# Editing a nanobody against a HicB family antitoxin

Target sequence: MNNKMTYAGFYNDKHGVTMLARVVLDGWLFGFIPDTEDCAGWQLGQMQALTEKIEAEWDKYGNLPSRLPPELRERHTALYKMAVDRAREKGWDPELGEDE

Starting nanobody (VHH) sequence: QVQLVESGGGLVQPGGSLRLSCAASGFPFSSHDMIWVRQAPGKGPEWIAYIDSGGGVLRDDSTKGRFTISRDNAKNTLYLQMTSLKPEDTALYYCARFNFMRFTIPYRGPGTQVTVSS

The target is a HicB family antitoxin from a type II toxin-antitoxin system of Pseudomonadota. The site combines helical residues, including M19, L20, L44, M47 and Q48, with loop residues such as M5, T6, D13, H15 and T18.

All structures here are modeled, and every effect on binding is a prediction drawn from them, not a measurement. Numbering is sequential along each chain and follows no antibody scheme. Each step edits the parent sequence, meaning the best design so far.

## Step 1: M101Y

Comparing M101Y with the parent sequence for predicted binding, the advantage goes to the parent. This CDR3 edit replaces a flexible methionine with a bulkier aromatic residue. Neither molecule is placed reliably on the target, so contacts cannot explain the difference.

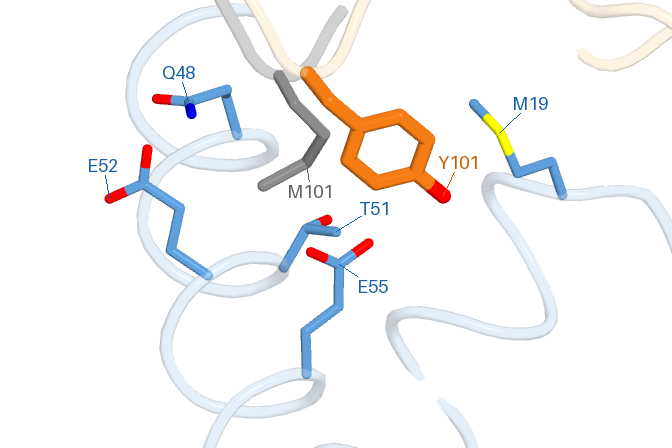
M101Y is shown with the old side chain in gray, the new one in orange and target residues M19, Q48, T51, E52 and E55 in blue. Throughout, dashed lines are the polar contacts of just the one model drawn; some don't hold up in repeat predictions, and the text doesn't count them.

## Step 2: D52L+G55I

With D52L+G55I applied, binding is expected to be reduced. CDR2 exchanges a carboxylate and a glycine for branched hydrophobic residues. The binding geometry remains uncertain, and the two effects cannot be separated.

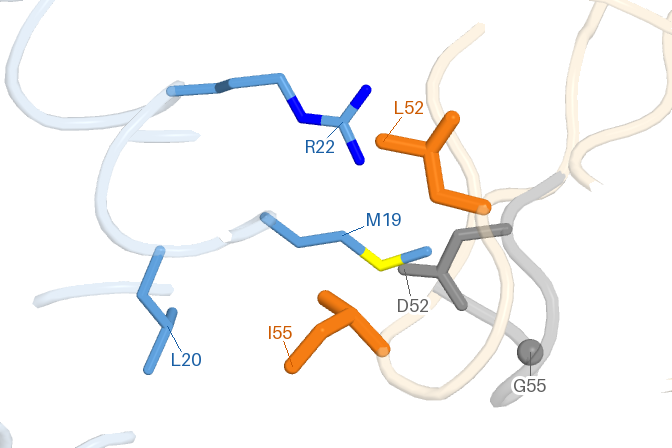
D52L+G55I appears near target M19, L20 and R22, with the parent laid onto the variant's pose.

## Step 3: D52N

The CDR2 edit D52N is predicted to weaken binding. Asparagine keeps roughly the shape of aspartate without its charge, which suggests that the carboxylate matters, although neither model gives dependable contacts.

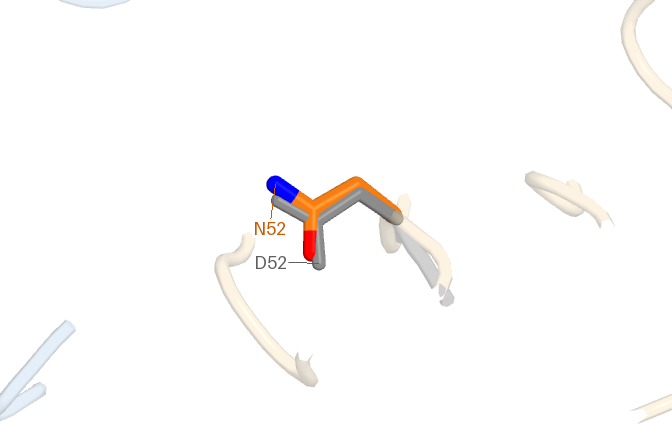
D52N is shown with the parent laid onto the variant's pose and no target residue close enough to draw.

## Step 4: L58G

Modeled binding after L58G is tentatively reduced. Glycine removes a hydrophobic side chain from CDR2 and may loosen the backbone, but there is no settled pose against which to check either explanation.

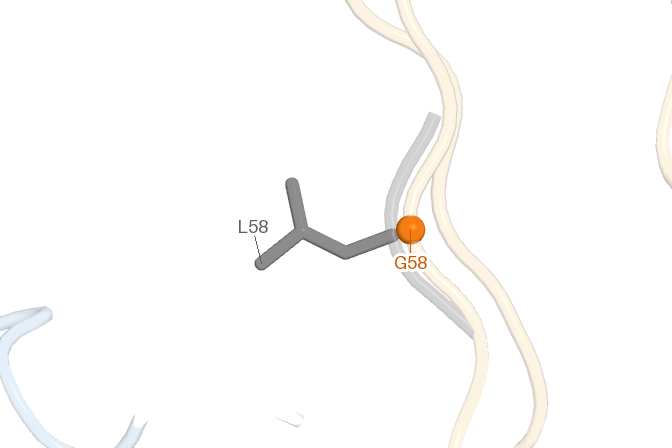
L58G is shown with the parent overlaid on the variant's pose and no target residue within drawing range.

## Step 5: V57T+M101Y

The V57T+M101Y form is predicted to grip the target less tightly. Adding a hydroxyl in CDR2 does not rescue the tyrosine of step 1, and the placement stays unresolved. The starting design remains the parent sequence.

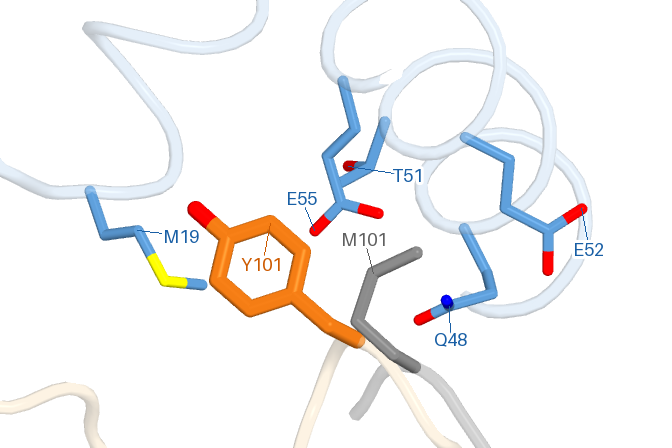
The M101Y edit of this pair appears with target M19, Q48, T51, E52 and E55.

## Step 6: G56S

As far as predicted binding goes, G56S is beneficial. The nanobody now takes a well-defined position, in which S56 hydrogen-bonds to target D13 and T18 and rests against T18 and L20. A small hydroxyl-bearing side chain plausibly anchors CDR2 to this polar loop. The edit is carried forward.

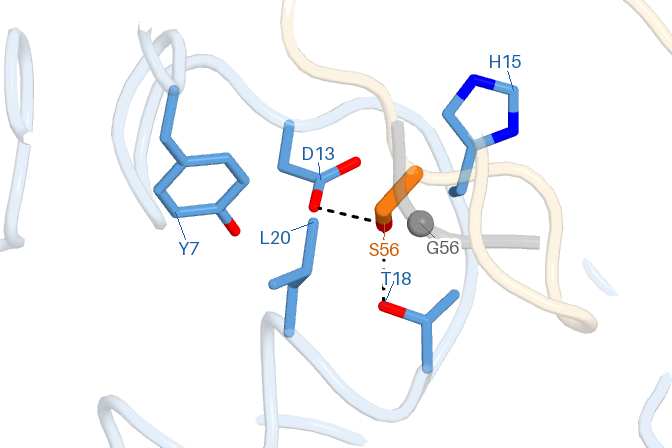
G56S appears with target Y7, D13, H15, T18 and L20.

## Step 7: G54D+G55S

Between G54D+G55S and the parent sequence, the parent has a large advantage in computed binding. Its G54 grazes target H15, T18 and E98, while the G55 backbone hydrogen-bonds to H15. The variant has no reliable placement, perhaps because this turn needs the small size or backbone freedom of glycine.

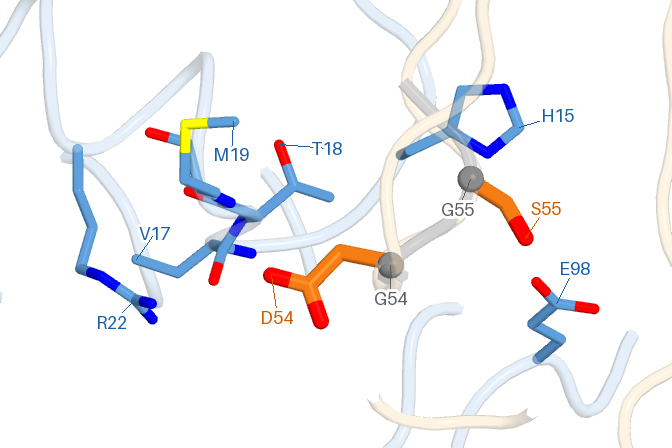
G54D+G55S is laid onto the parent's pose, near target H15, T18, M19, R22 and E98.

## Step 8: P106D

With P106D applied, binding is expected to be greatly enhanced. Neither proline nor aspartate at this CDR3 position touches the target consistently, so contacts do not explain the gain. An indirect effect on loop shape is possible. P106D joins G56S in the parent sequence.

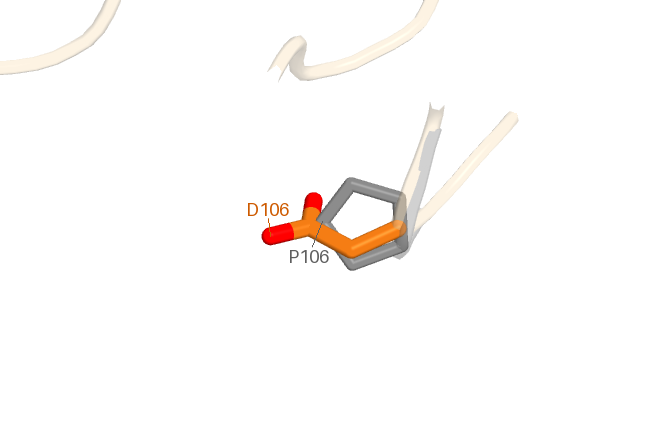
P106D is shown with no target residue near enough to draw.

## Step 9: S56T

The conservative edit S56T is predicted to weaken binding sharply. Serine's hydrogen bonds to target D13 and T18 give way to an uncertain pose. Threonine keeps the hydroxyl, so its extra methyl group may crowd target T18 and L20 or turn the hydroxyl away from its partners.

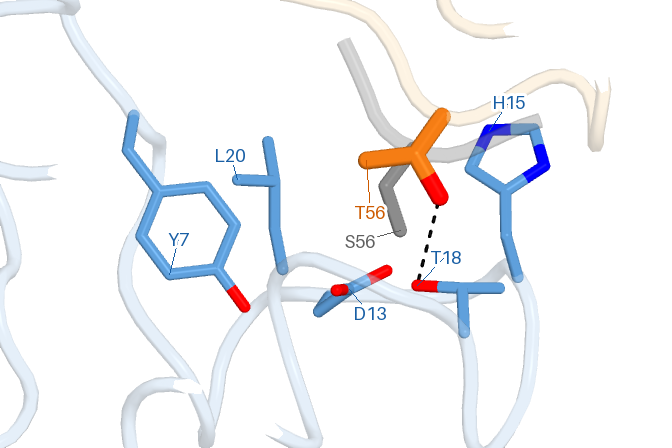
S56T appears among target Y7, D13, H15, T18 and L20.

## Step 10: Y50A

Modeled binding after Y50A is, tentatively, much reduced. The parent's tyrosine lies against target M5, L20 and L44, whereas the variant has no clear position. Alanine is probably too small to cover this hydrophobic patch.

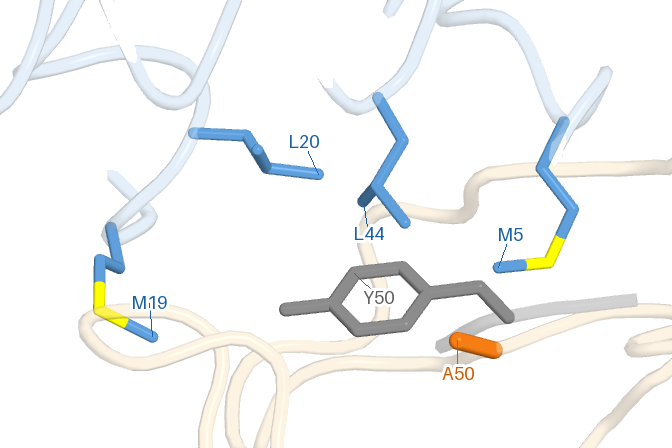
Y50A appears with target M5, M19, L20 and L44.

## Step 11: G55R

The G55R form is predicted to grip the target far less tightly. Glycine's backbone hydrogen-bonds to target H15, but with arginine the complex is no longer well defined. As in step 7, the turn may have difficulty accommodating a side chain.

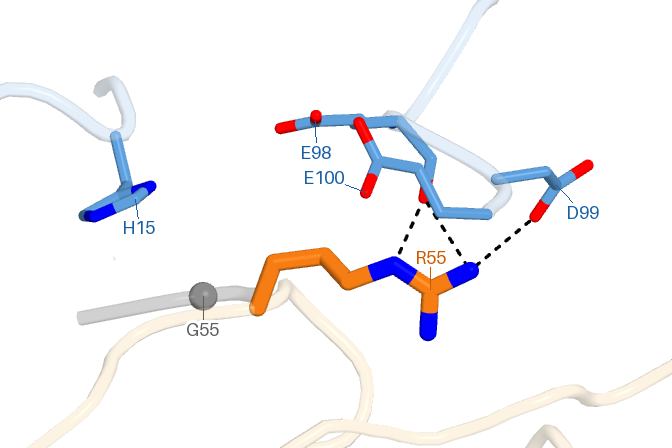
G55R appears with target H15, E98, D99 and E100.

## Step 12: G54D

For computed binding, G54D is strongly detrimental. Where glycine only brushes target H15 and T18, aspartate contacts T18, hydrogen-bonds to the M19 backbone and forms a salt bridge with R22. However, binder D52 and L58 both lose their packing against target L20. The new polar contacts may come at the expense of the fit of CDR2 as a whole.

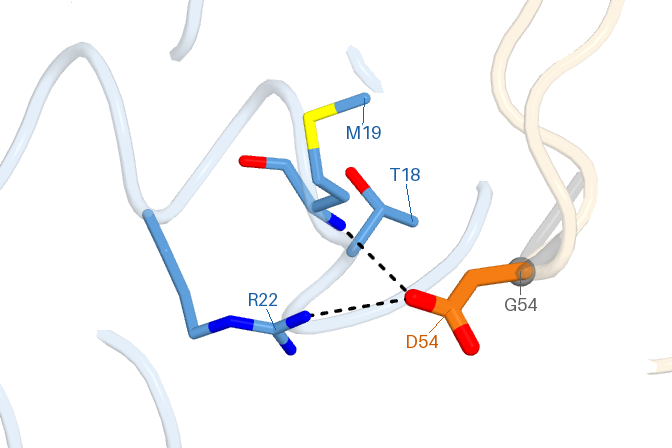
G54D appears beside target T18, M19 and R22.

## Step 13: R59Y+F100M

Set against R59Y+F100M, the parent sequence has the advantage in predicted binding. Binder position 59 keeps its backbone-to-backbone hydrogen bond with target T6. In CDR3, F100 covers target M19, L44, M47, Q48 and T51, while methionine reaches only L44 and Q48.

Elsewhere, binder K64 gains a hydrogen bond to target T6 as binder D61 loses its own, and binder L58 parts from target L20 and Q43. Lost aromatic packing is a plausible cause, but neither edit is tested alone.

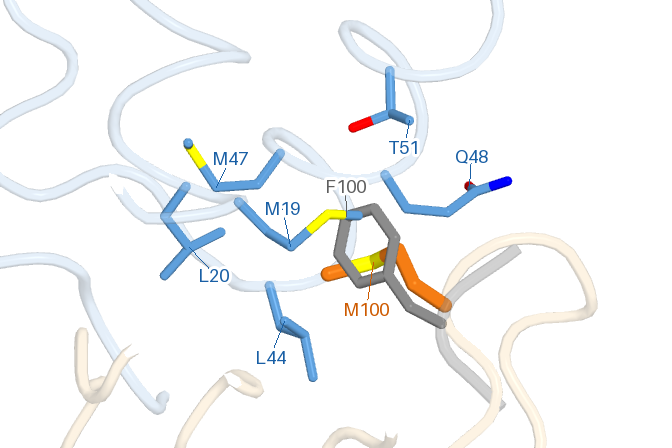
The F100M edit appears with target M19, L20, L44, M47, Q48 and T51.

## Step 14: L58M+F103L

With L58M+F103L applied, binding is expected to be enhanced. M58 retains leucine's contacts with target M5, T6, Y7, L20, Q43 and L44, and its longer, flexible chain also reaches M47. L103 keeps phenylalanine's contacts with target L44 and Q48, trading G45 for M1.

Binder F100 gains packing against target L20, while binder D52 loses it. The pair may improve the hydrophobic fit, though the credit cannot be divided. Both edits enter the parent sequence.

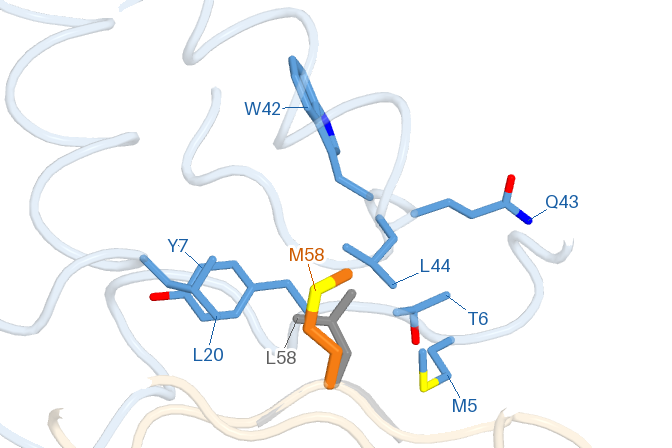
The L58M edit appears with target M5, T6, Y7, L20, W42, Q43 and L44.

## Step 15: G54H

The CDR2 edit G54H is predicted to weaken binding greatly. Histidine leans on target T18, replacing glycine's glancing contacts with H15 and T18. This alone does not explain the loss, but aspartate also fares poorly here, suggesting that the turn favors glycine.

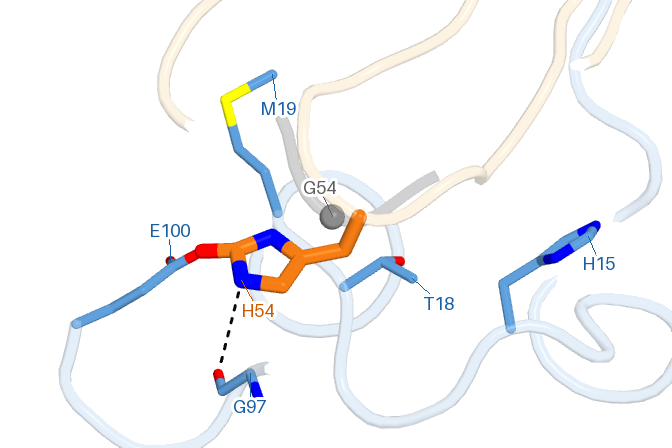
G54H appears with target H15, T18, M19, G97 and E100.

## Step 16: D33V+G55L

Computed binding after D33V+G55L is, tentatively, far lower. In the parent, D33 of CDR1 skims target M19, and the G55 backbone hydrogen-bonds to target H15. The variant cannot be placed with confidence. The result agrees with the other G55 replacements, although D33V may contribute.

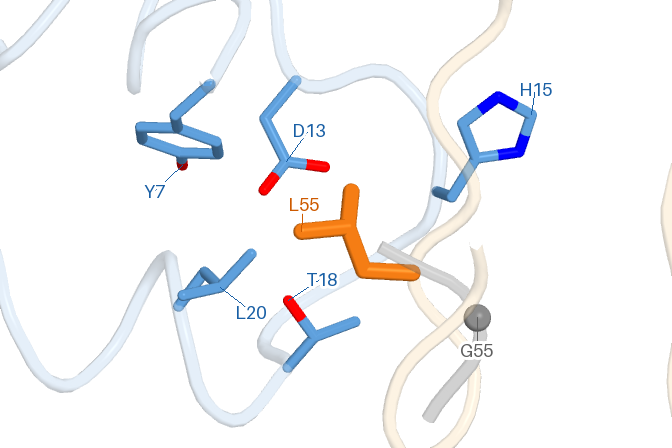
The G55L edit appears with target Y7, D13, H15, T18 and L20.

## Step 17: D52I

The D52I form is predicted to hold the target much less tightly. D52 hydrogen-bonds to the backbone of target M19 and L20 and sits against M19. An isoleucine side chain cannot make such bonds, and the pose becomes uncertain. Together with D52N, this suggests a preference for a charged hydrogen-bond acceptor.

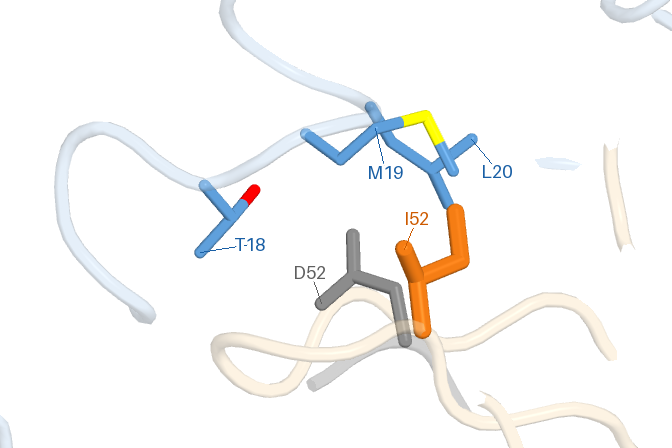
D52I is laid onto the parent's pose beside target T18, M19 and L20.

## The resulting design

The best design of the series carries G56S+L58M+F103L+P106D. Its modeled interface is well defined, and it is predicted to bind far better than the start.

Final sequence: QVQLVESGGGLVQPGGSLRLSCAASGFPFSSHDMIWVRQAPGKGPEWIAYIDSGGSVMRDDSTKGRFTISRDNAKNTLYLQMTSLKPEDTALYYCARFNFMRLTIDYRGPGTQVTVSS

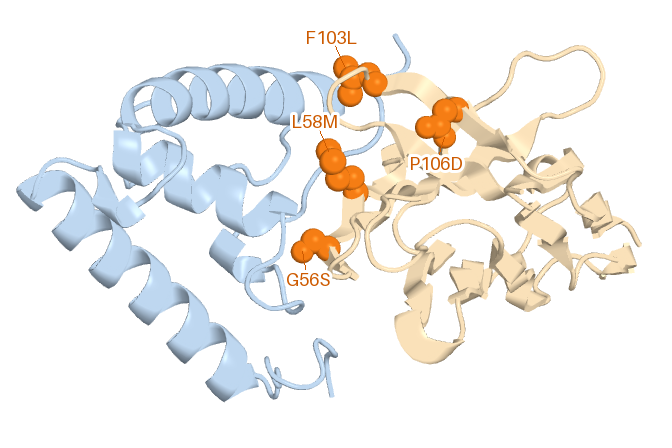
The final complex shows the target in pale blue and the binder in pale orange, with side chains that differ from the start as orange spheres.

## What this target wants from a binder

The predictions favor broad hydrophobic coverage of target M5, M19, L20, L44 and M47. The binder supplies it mainly through aromatic Y50 and F100 and flexible M58, supported by I35, W47, F98 and L103. Binder M101 extends the interface along target T51, E52 and E55.

Beside this patch, the models favor compact polar residues in CDR2: aspartate at 52 for the backbone of target M19 and L20, and serine at 56 for target D13 and T18. Glycine is preferred at binder positions 54 and 55, the latter bonding to target H15, while the R59 backbone and D61 of the binder hold target T6. Aspartate is also favored over proline at binder position 106, despite making no steady contact.

The predictions argue against adding side chains at binder positions 54 or 55, branching at 56, removing the carboxylate at 52, truncating 50 or 58, or placing tyrosine at 101. Even a new salt bridge can accompany weaker predicted binding when neighboring packing is lost.